# A nanobody against a Thermoanaerobaculum SCP2 domain

The starting nanobody sat across a helix, a strand and the adjoining loops of its target, an SCP2 domain-containing protein from Thermoanaerobaculum. None of these binders was made or assayed, and all structures and binding effects are predictions.

Target: MELAKLFSQEGGEALRAAINAQERWQKEAAGWTAALGLVVEQSAGSQALLVKLENGTCQEVRPVAEAELEHADFVLRGSESLWRGILSGQVDPVGAVFMGKLKVARGNVMALSARTGAARLLLETAKGVLEGLA

Starting nanobody: QVQLVESGGGLVQAGGSLRLSCAASGFTEDLLAERWYRQAPGKEREWVAAIAAGIIFTYYADSVKGRFTISRDNAKNTVYLQMNSLKPEDTAVYYCNVFVQVNWYHQEDYWGQGTQVTVSA

Modelled complex:
């Protein structure tokens, strides 16, 4: 599975549309306003995805340069293999943070933990989107 | 100044038990978790167990599940690793780690000096 397909304009728009279509999202993300960065470390740089939420609605998902995440509320950084494990469901992302494998490069860990339901749903939805982009 | 002091290591025969302790002092940051790592000769340091602060969640590496238990004594600001059914492959230097939120956006890790555990066949 090519993570680069998710970290693209097409992948980002597909994720934005898919997450907003889920009824569970309305409950899990209720009232949440935040900018989230997802960063995949690679040997020759990184790939990053910006996810903008406004009052529970996912307003934008797009690829960005990592520098554009300077003011994001949360930035999650991990290796490519870690992200594949998370998206496949083999690695629990909450556990990965506390193990130190998934870095909260920016953000308050306890504030993010209050939104674990939304975060898990976002990652589950991203897996489905990535599989659909085949 | 942050100080983490591990103790309880030693030599033990396979099948035996040890209890490691980590006494922490000198930090004022918001505690997120205490962890244990280990490093065998010639290998990279690997995570073993974690206990999240303020929430009763514990996590274990697959290689130690069912054999090791992490716990915390808040009154003593001390974290423990109970190691049962020890195997020669558990031989390593064990490090205590404290994971803290140092400001709204950032975390830090503090590390102990390590304690040797040697499990003979």
């Amino acid at each position: 599975m090519e993570l680069a397909k998710l970290f693209s304009q097409e992948g980002g728009e597909a994720l934005r549309a898919a997450i907003n279509a889920q009824e569970r999202w309305q409950k899990e993300a209720a009232g949440w306003t935040a900018a989230l960065g997802l960063v995949v470390e690679q040997s020759a740089g990184s790939q990053a995805l910006l996810v903008k939420l406004e009052n529970g609605t996912c307003q934008e998902v797009r690829p960005v340069a990592e520098a554009e995440l300077e003011h994001a509320d949360f930035v999650l950084r991990g290796s490519e293999s870690l992200w594949r494990g998370i998206l496949s469901g083999q690695v629990d992302p909450v556990g990965a943070v506390f193990m130190g494998k998934l870095k909260v490069a920016r953000g308050n860990v306890m504030a993010l933990s209050a939104r674990t339901g939304a975060a898990r749903l976002l990652l589950e939805t991203a897996k489905g989107v990535l599989e659909g982009l085949a | 100044q942050v100080q983490l002091v591990e103790s309880g290591g030693g030599l033990v025969q396979a099948g035996g038990s040890l209890r490691l302790s980590c006494a922490a002092s000198g930090f004022t940051e918001d505690l997120l978790a205490e962890r244990w790592y280990r490093q065998a000769p010639g290998k990279e340091r690997e995570w073993v167990a974690a206990i999240a602060a303020g929430i009763i969640f514990t996590y274990y590496a697959d290689s130690v599940k069912g054999r090791f238990t992490i716990s915390r004594d808040n009154a003593k600001n001390t974290v423990y690793l109970q190691m049962n059914s020890l195997k020669p492959e558990d031989t390593a230097v064990y490090y205590c780690n404290v994971f803290v939120q140092v400001n709204w956006y950032h975390q830090e890790d503090y590390w102990g000096q390590g304690t040797q555990v040697t499990v003979s066949a």

Numbering is sequential along each chain, without an antibody scheme, and substitutions always refer to the binder.

At the target's helix, binder Ala52 and Tyr59 lay against Phe98, with Tyr59 also reaching Gly95, while Trp47 met Met99. Binder Arg35 and Tyr37 hydrogen-bonded to the backbones of target Phe98 and Met99, respectively. Nearby, binder Leu32 covered target Val109 and Met110, and CDR3 made hydrogen bonds along the target backbone from Gly107 to Val109. Each variant was compared with the baseline, the best design up to that point.

## CDR3 and the flanking contacts

With p.Tyr59Glu and p.Tyr105Asp, predicted affinity fell. Glu59 traded the tyrosine's contacts with target Gly95 and Phe98 for a salt bridge to target Lys101. Tyr105 had leaned on target Arg106 and shared a backbone hydrogen bond with Gly107, whereas Asp105 only grazed that stretch. The nanobody shifted, gaining some helix contacts but losing the bonds from Gln101 and Gln107 to target Gly107. An exposed salt bridge was probably poor compensation.

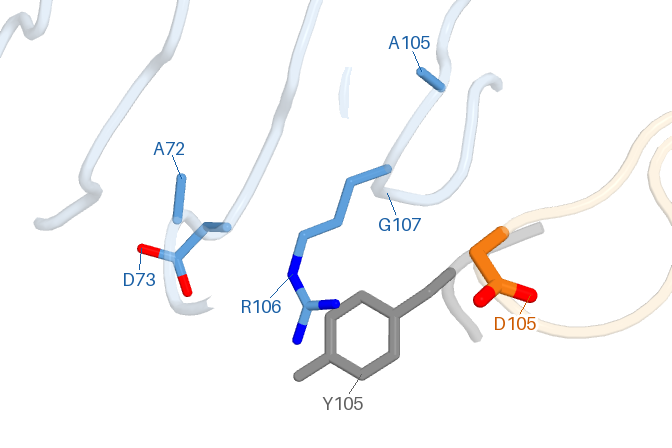
The p.Tyr105Asp substitution, with the old side chain gray, the new one orange, and target residues including Arg106 and Gly107 blue. In every panel, a dashed line is a polar contact in that particular model; the text counts only contacts that most of the models share.

The pair p.Gln101Asn and p.Trp104His was computed to be strongly unfavorable, leaving no reliable binding mode. Gln101 had bonded to the backbones of target Gly107 and Val109, a reach the shorter asparagine may have lacked. Histidine also offered less surface than Trp104 had laid against target Asn108 and Ala111.

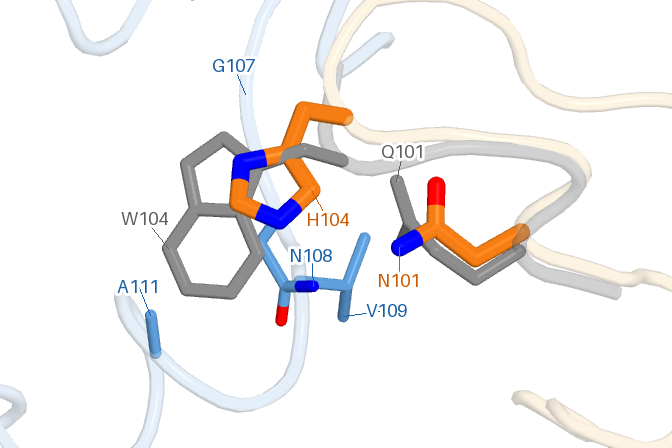
The p.Trp104His and p.Gln101Asn substitutions, overlaid on the earlier pose beside target Gly107, Asn108, Val109 and Ala111.

Combining p.Tyr59Arg with p.Tyr105Asn made predicted binding much weaker. The complex could not be placed with confidence, perhaps because polar side chains again replaced the rings that had covered target Phe98 and Arg106.

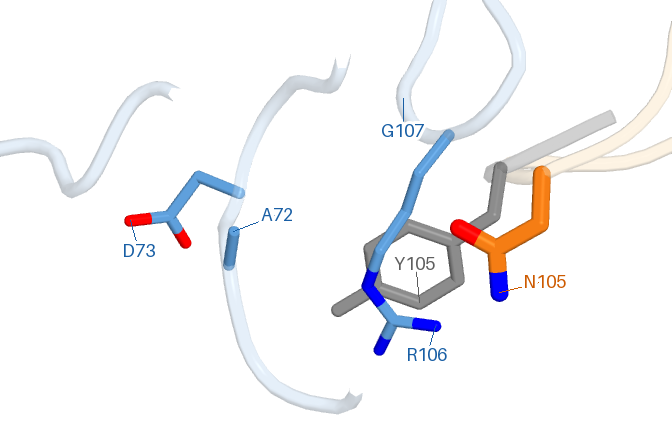
The p.Tyr105Asn substitution near target Arg106 and Gly107.

A variant carrying p.Leu32Phe, p.Tyr105Trp and p.Gln107Arg was heavily disfavored by the calculation, and its position was uncertain. Larger rings may have crowded target Val109, Met110 and Arg106, while arginine may not have reproduced the glutamine's bond to target Gly107.

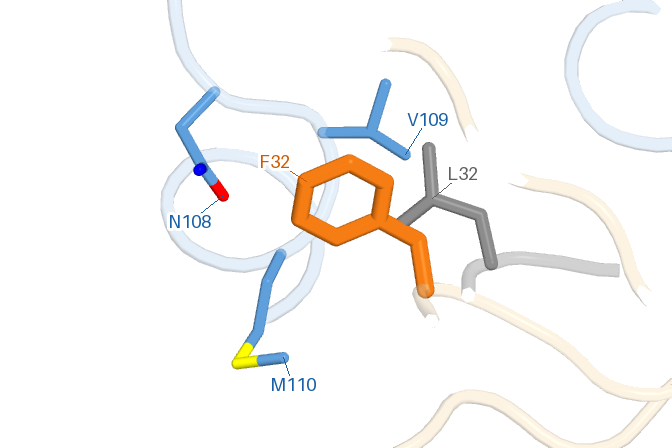
The p.Leu32Phe substitution beside target Asn108, Val109 and Met110.

Together, p.Tyr59Asp and p.Tyr105Pro were expected to hurt badly. No dependable arrangement emerged. Both aromatic contacts were again removed, and proline, lacking an amide hydrogen, could have disrupted the backbone pairing with target Gly107.

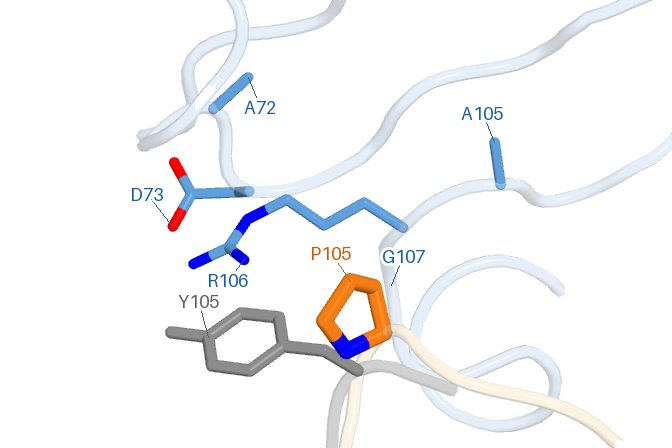
The p.Tyr105Pro substitution, overlaid on the earlier pose near target Ala105, Arg106 and Gly107.

For p.Ala52Tyr, p.Tyr105Asn and p.His106Trp, predicted affinity fell steeply and the docking was unresolved. Tyrosine may have been too bulky where alanine had met target Phe98. However, the ring against target Arg106 was also gone, and a larger one replaced His106, which had only brushed the target, so the cause was ambiguous.

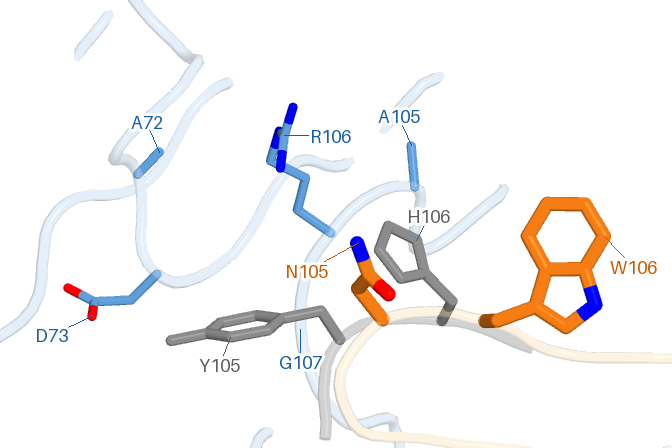
The p.Tyr105Asn and p.His106Trp substitutions near target Ala105, Arg106 and Gly107.

## The surface between target Phe98 and Val109

Introducing p.Gly54Ile and p.Phe99Trp was computed to be strongly favorable, and this became the baseline. Gly54 had made no lasting contact, but Ile54 reached target Phe98, Val109 and Met110. Phe99 had just skimmed target Val97, whereas Trp99 settled against Val97, Phe98 and Val109. Binder Ile55 and Phe57 also gained helix contacts, although Leu32 let go of target Met110 and Tyr59 of Phe98. Both new side chains plausibly buried nonpolar surface that had been poorly covered, but their shares could not be separated.

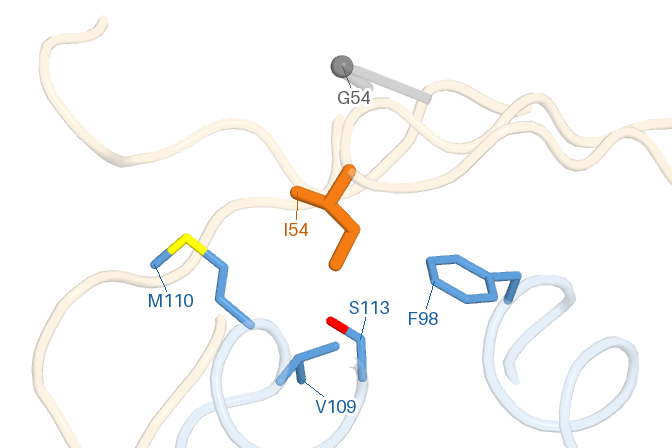
The p.Gly54Ile substitution with target Phe98, Val109, Met110 and Ser113.

Predicted binding with p.Leu32Tyr, p.Trp99Phe and p.Trp104His was far weaker, and the model found no convincing placement. Returning to Phe99 presumably surrendered the indole's broad coverage. Since the starting design had docked with phenylalanine there, the bulkier residue beside target Val109 or the smaller one beside Asn108 may also have contributed.

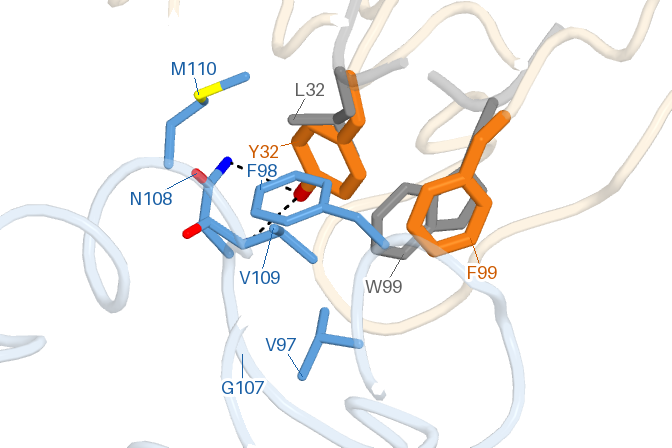
The p.Leu32Tyr and p.Trp99Phe substitutions around target Val97, Phe98, Val109 and Met110.

## The loop at target Gly107 and Asn108

With p.Trp104Arg, p.Gln107Thr and p.Glu108Ala, predicted affinity rose, and all three were carried forward. Arg104 kept the backbone hydrogen bond to target Asn108 without the tryptophan's packing. Thr107 lost the glutamine's bond to target Gly107 and lay only lightly against the surface, and binder position 108 made no persistent contact before or after. Elsewhere, Tyr59 regained target Phe98 and Trp99 reached Val104, while binder Asp30, Ala33 and Phe57 lost contacts. These exchanges did not clearly explain the gain.

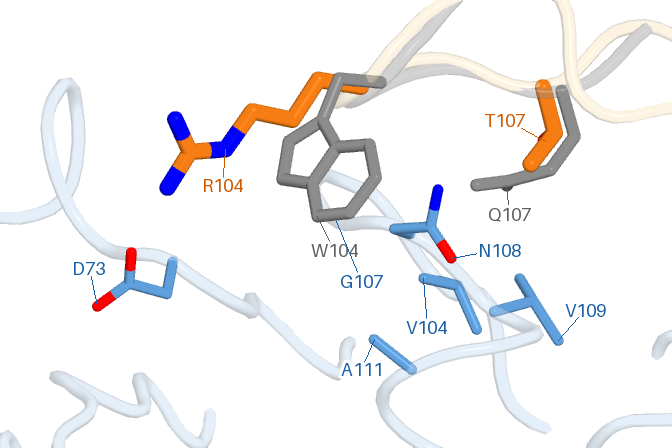
The p.Trp104Arg and p.Gln107Thr substitutions near target Val104, Gly107, Asn108 and Val109.

## Around the Phe98 helix

The combination of p.Arg35Tyr, p.Ile55Val and p.Tyr105Phe was strongly disfavored by the calculation, with no trustworthy complex. Arg35 had bonded to the backbone of target Phe98, which a rigid tyrosine might not manage. The other changes were subtler, shortening a side chain against Phe98 and removing a hydroxyl near target Arg106, but neither could be excluded as a cause.

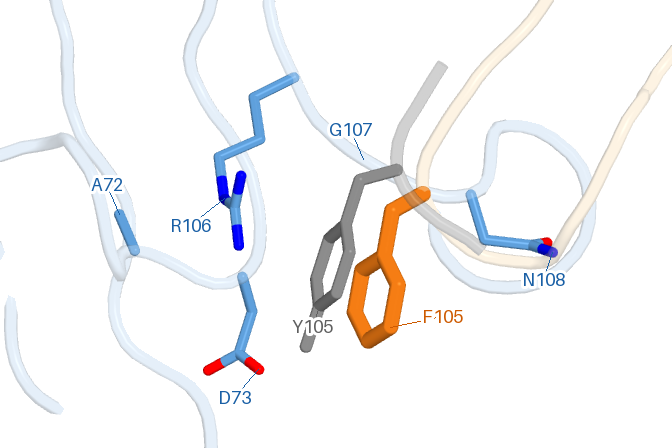
The p.Tyr105Phe substitution, overlaid on the earlier pose near target Arg106, Gly107 and Asn108.

Pairing p.Ala52Gly with p.Tyr59His was expected to hurt. Glycine gave up the alanine's contact with target Phe98, and His59 retained only Met99 of the tyrosine's partners, losing Gly95 and Phe98. Binder Phe57 picked up those two, but apparently not well enough to offset the smaller side chains.

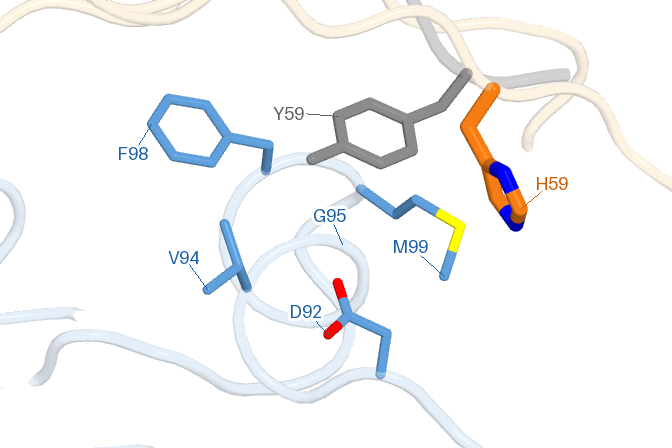
The p.Tyr59His substitution with target Gly95, Phe98 and Met99.

After p.Leu32Asp, p.Trp99Phe and p.Tyr105Asp, predicted affinity fell sharply and the orientation became uncertain. A carboxylate replaced the leucine against target Val109, and a smaller ring replaced the indole that had spanned Val97, Phe98, Val104 and Val109. Both changes probably weakened nonpolar packing, compounded by losing the ring against target Arg106.

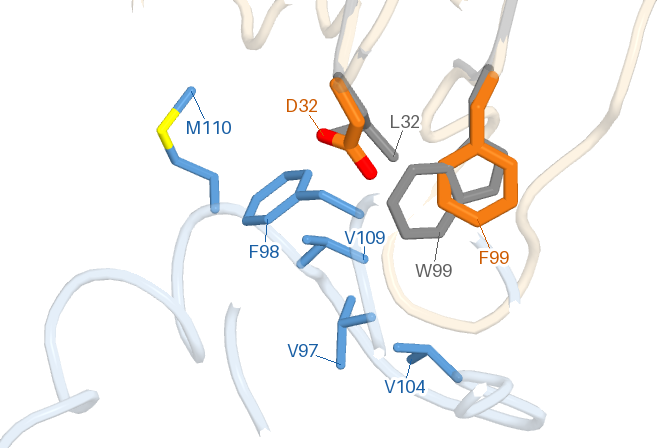
The p.Trp99Phe and p.Leu32Asp substitutions, overlaid on the earlier pose with target Val97, Phe98, Val104, Val109 and Met110.

## CDR2 and its neighbors

The variant with p.Leu31Pro and p.Ala52Asp was computed to be unfavorable. Neither residue at position 31 engaged the target consistently, and Asp52 touched target Phe98 as alanine had. However, Ile54 lost target Val109 and Ile55 lost Phe98. Proline may have reshaped CDR1 and disturbed adjacent CDR2, though the aspartate could also have played a part.

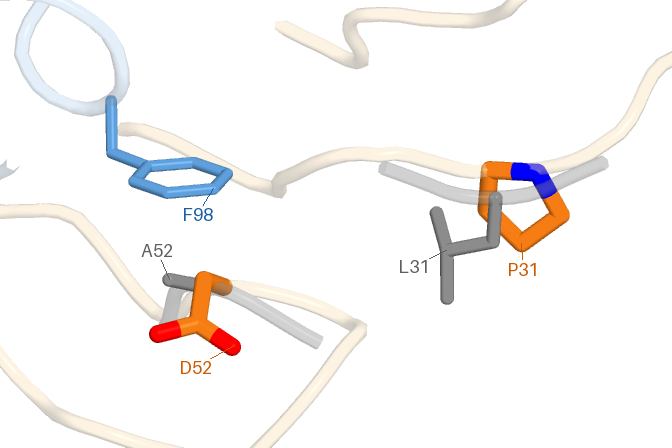
The p.Ala52Asp and p.Leu31Pro substitutions with target Phe98.

For p.Ile54Arg and p.Trp99Lys, predicted binding was much weaker, and no well-defined complex was found. Both put a positive charge where a hydrophobic side chain had met target Phe98 and Val109. Burying those charges without a partner would likely be costly.

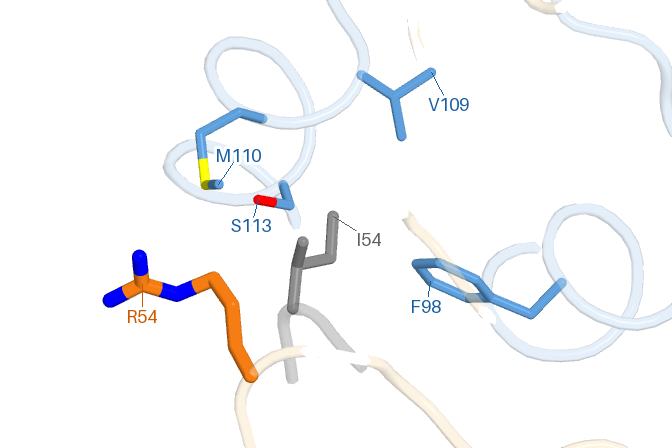
The p.Ile54Arg substitution, overlaid on the earlier pose with target Phe98, Val109, Met110 and Ser113.

Together, p.Ala52Asp and p.Ile55Phe were favored by the calculation, and both were kept. Ile55 had touched only target Phe98, whereas Phe55 extended to Val94, Ser113 and Thr116 as well, and Ile54 gained target Ser113. Asp52 simply maintained its contact with Phe98. The wider aromatic footprint was the likelier explanation, although neither substitution was tried alone.

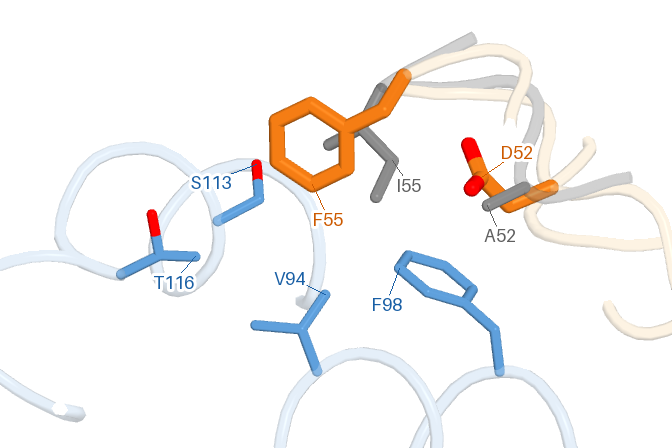
The p.Ile55Phe and p.Ala52Asp substitutions with target Val94, Phe98, Ser113 and Thr116.

## The whole interface

The best design carried p.Ala52Asp, p.Gly54Ile, p.Ile55Phe, p.Phe99Trp, p.Trp104Arg, p.Gln107Thr and p.Glu108Ala. Its predicted binding was far stronger than the starting nanobody's, and its interface was modelled with confidence.

Final nanobody: QVQLVESGGGLVQAGGSLRLSCAASGFTEDLLAERWYRQAPGKEREWVAAIDAIFIFTYYADSVKGRFTISRDNAKNTVYLQMNSLKPEDTAVYYCNVWVQVNRYHTADYWGQGTQVTVSA

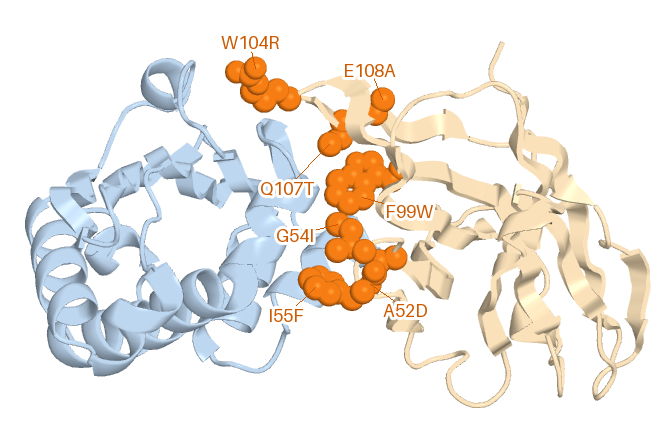
The final complex, with the target pale blue, the binder pale orange, and side chains that differ from the start as orange spheres.

The predictions favored broad hydrophobic coverage of target Phe98, Val109 and their neighbors. On the binder, that meant a branched aliphatic residue at 54, an aromatic ring at 55 and tryptophan at 99, flanked by Leu32, Trp47 and Tyr59. Position 52 accommodated alanine or aspartate.

Around that patch, the favored designs kept hydrogen bonds to the target backbone, from binder Arg35 and Tyr37 at the helix and from Gln101 at the Gly107 to Val109 stretch. Binder positions 104 and 105 paired through their own backbones, with tryptophan or arginine accepted at 104 and tyrosine retained at 105 against target Arg106.

The calculations argued against charges at binder 32, 54 or 99, a smaller ring at 99, aromatic bulk at 32 or 52, and replacing Tyr59 or Tyr105. Because every variant combined substitutions, these preferences were firmer for the patch as a whole than for any single position.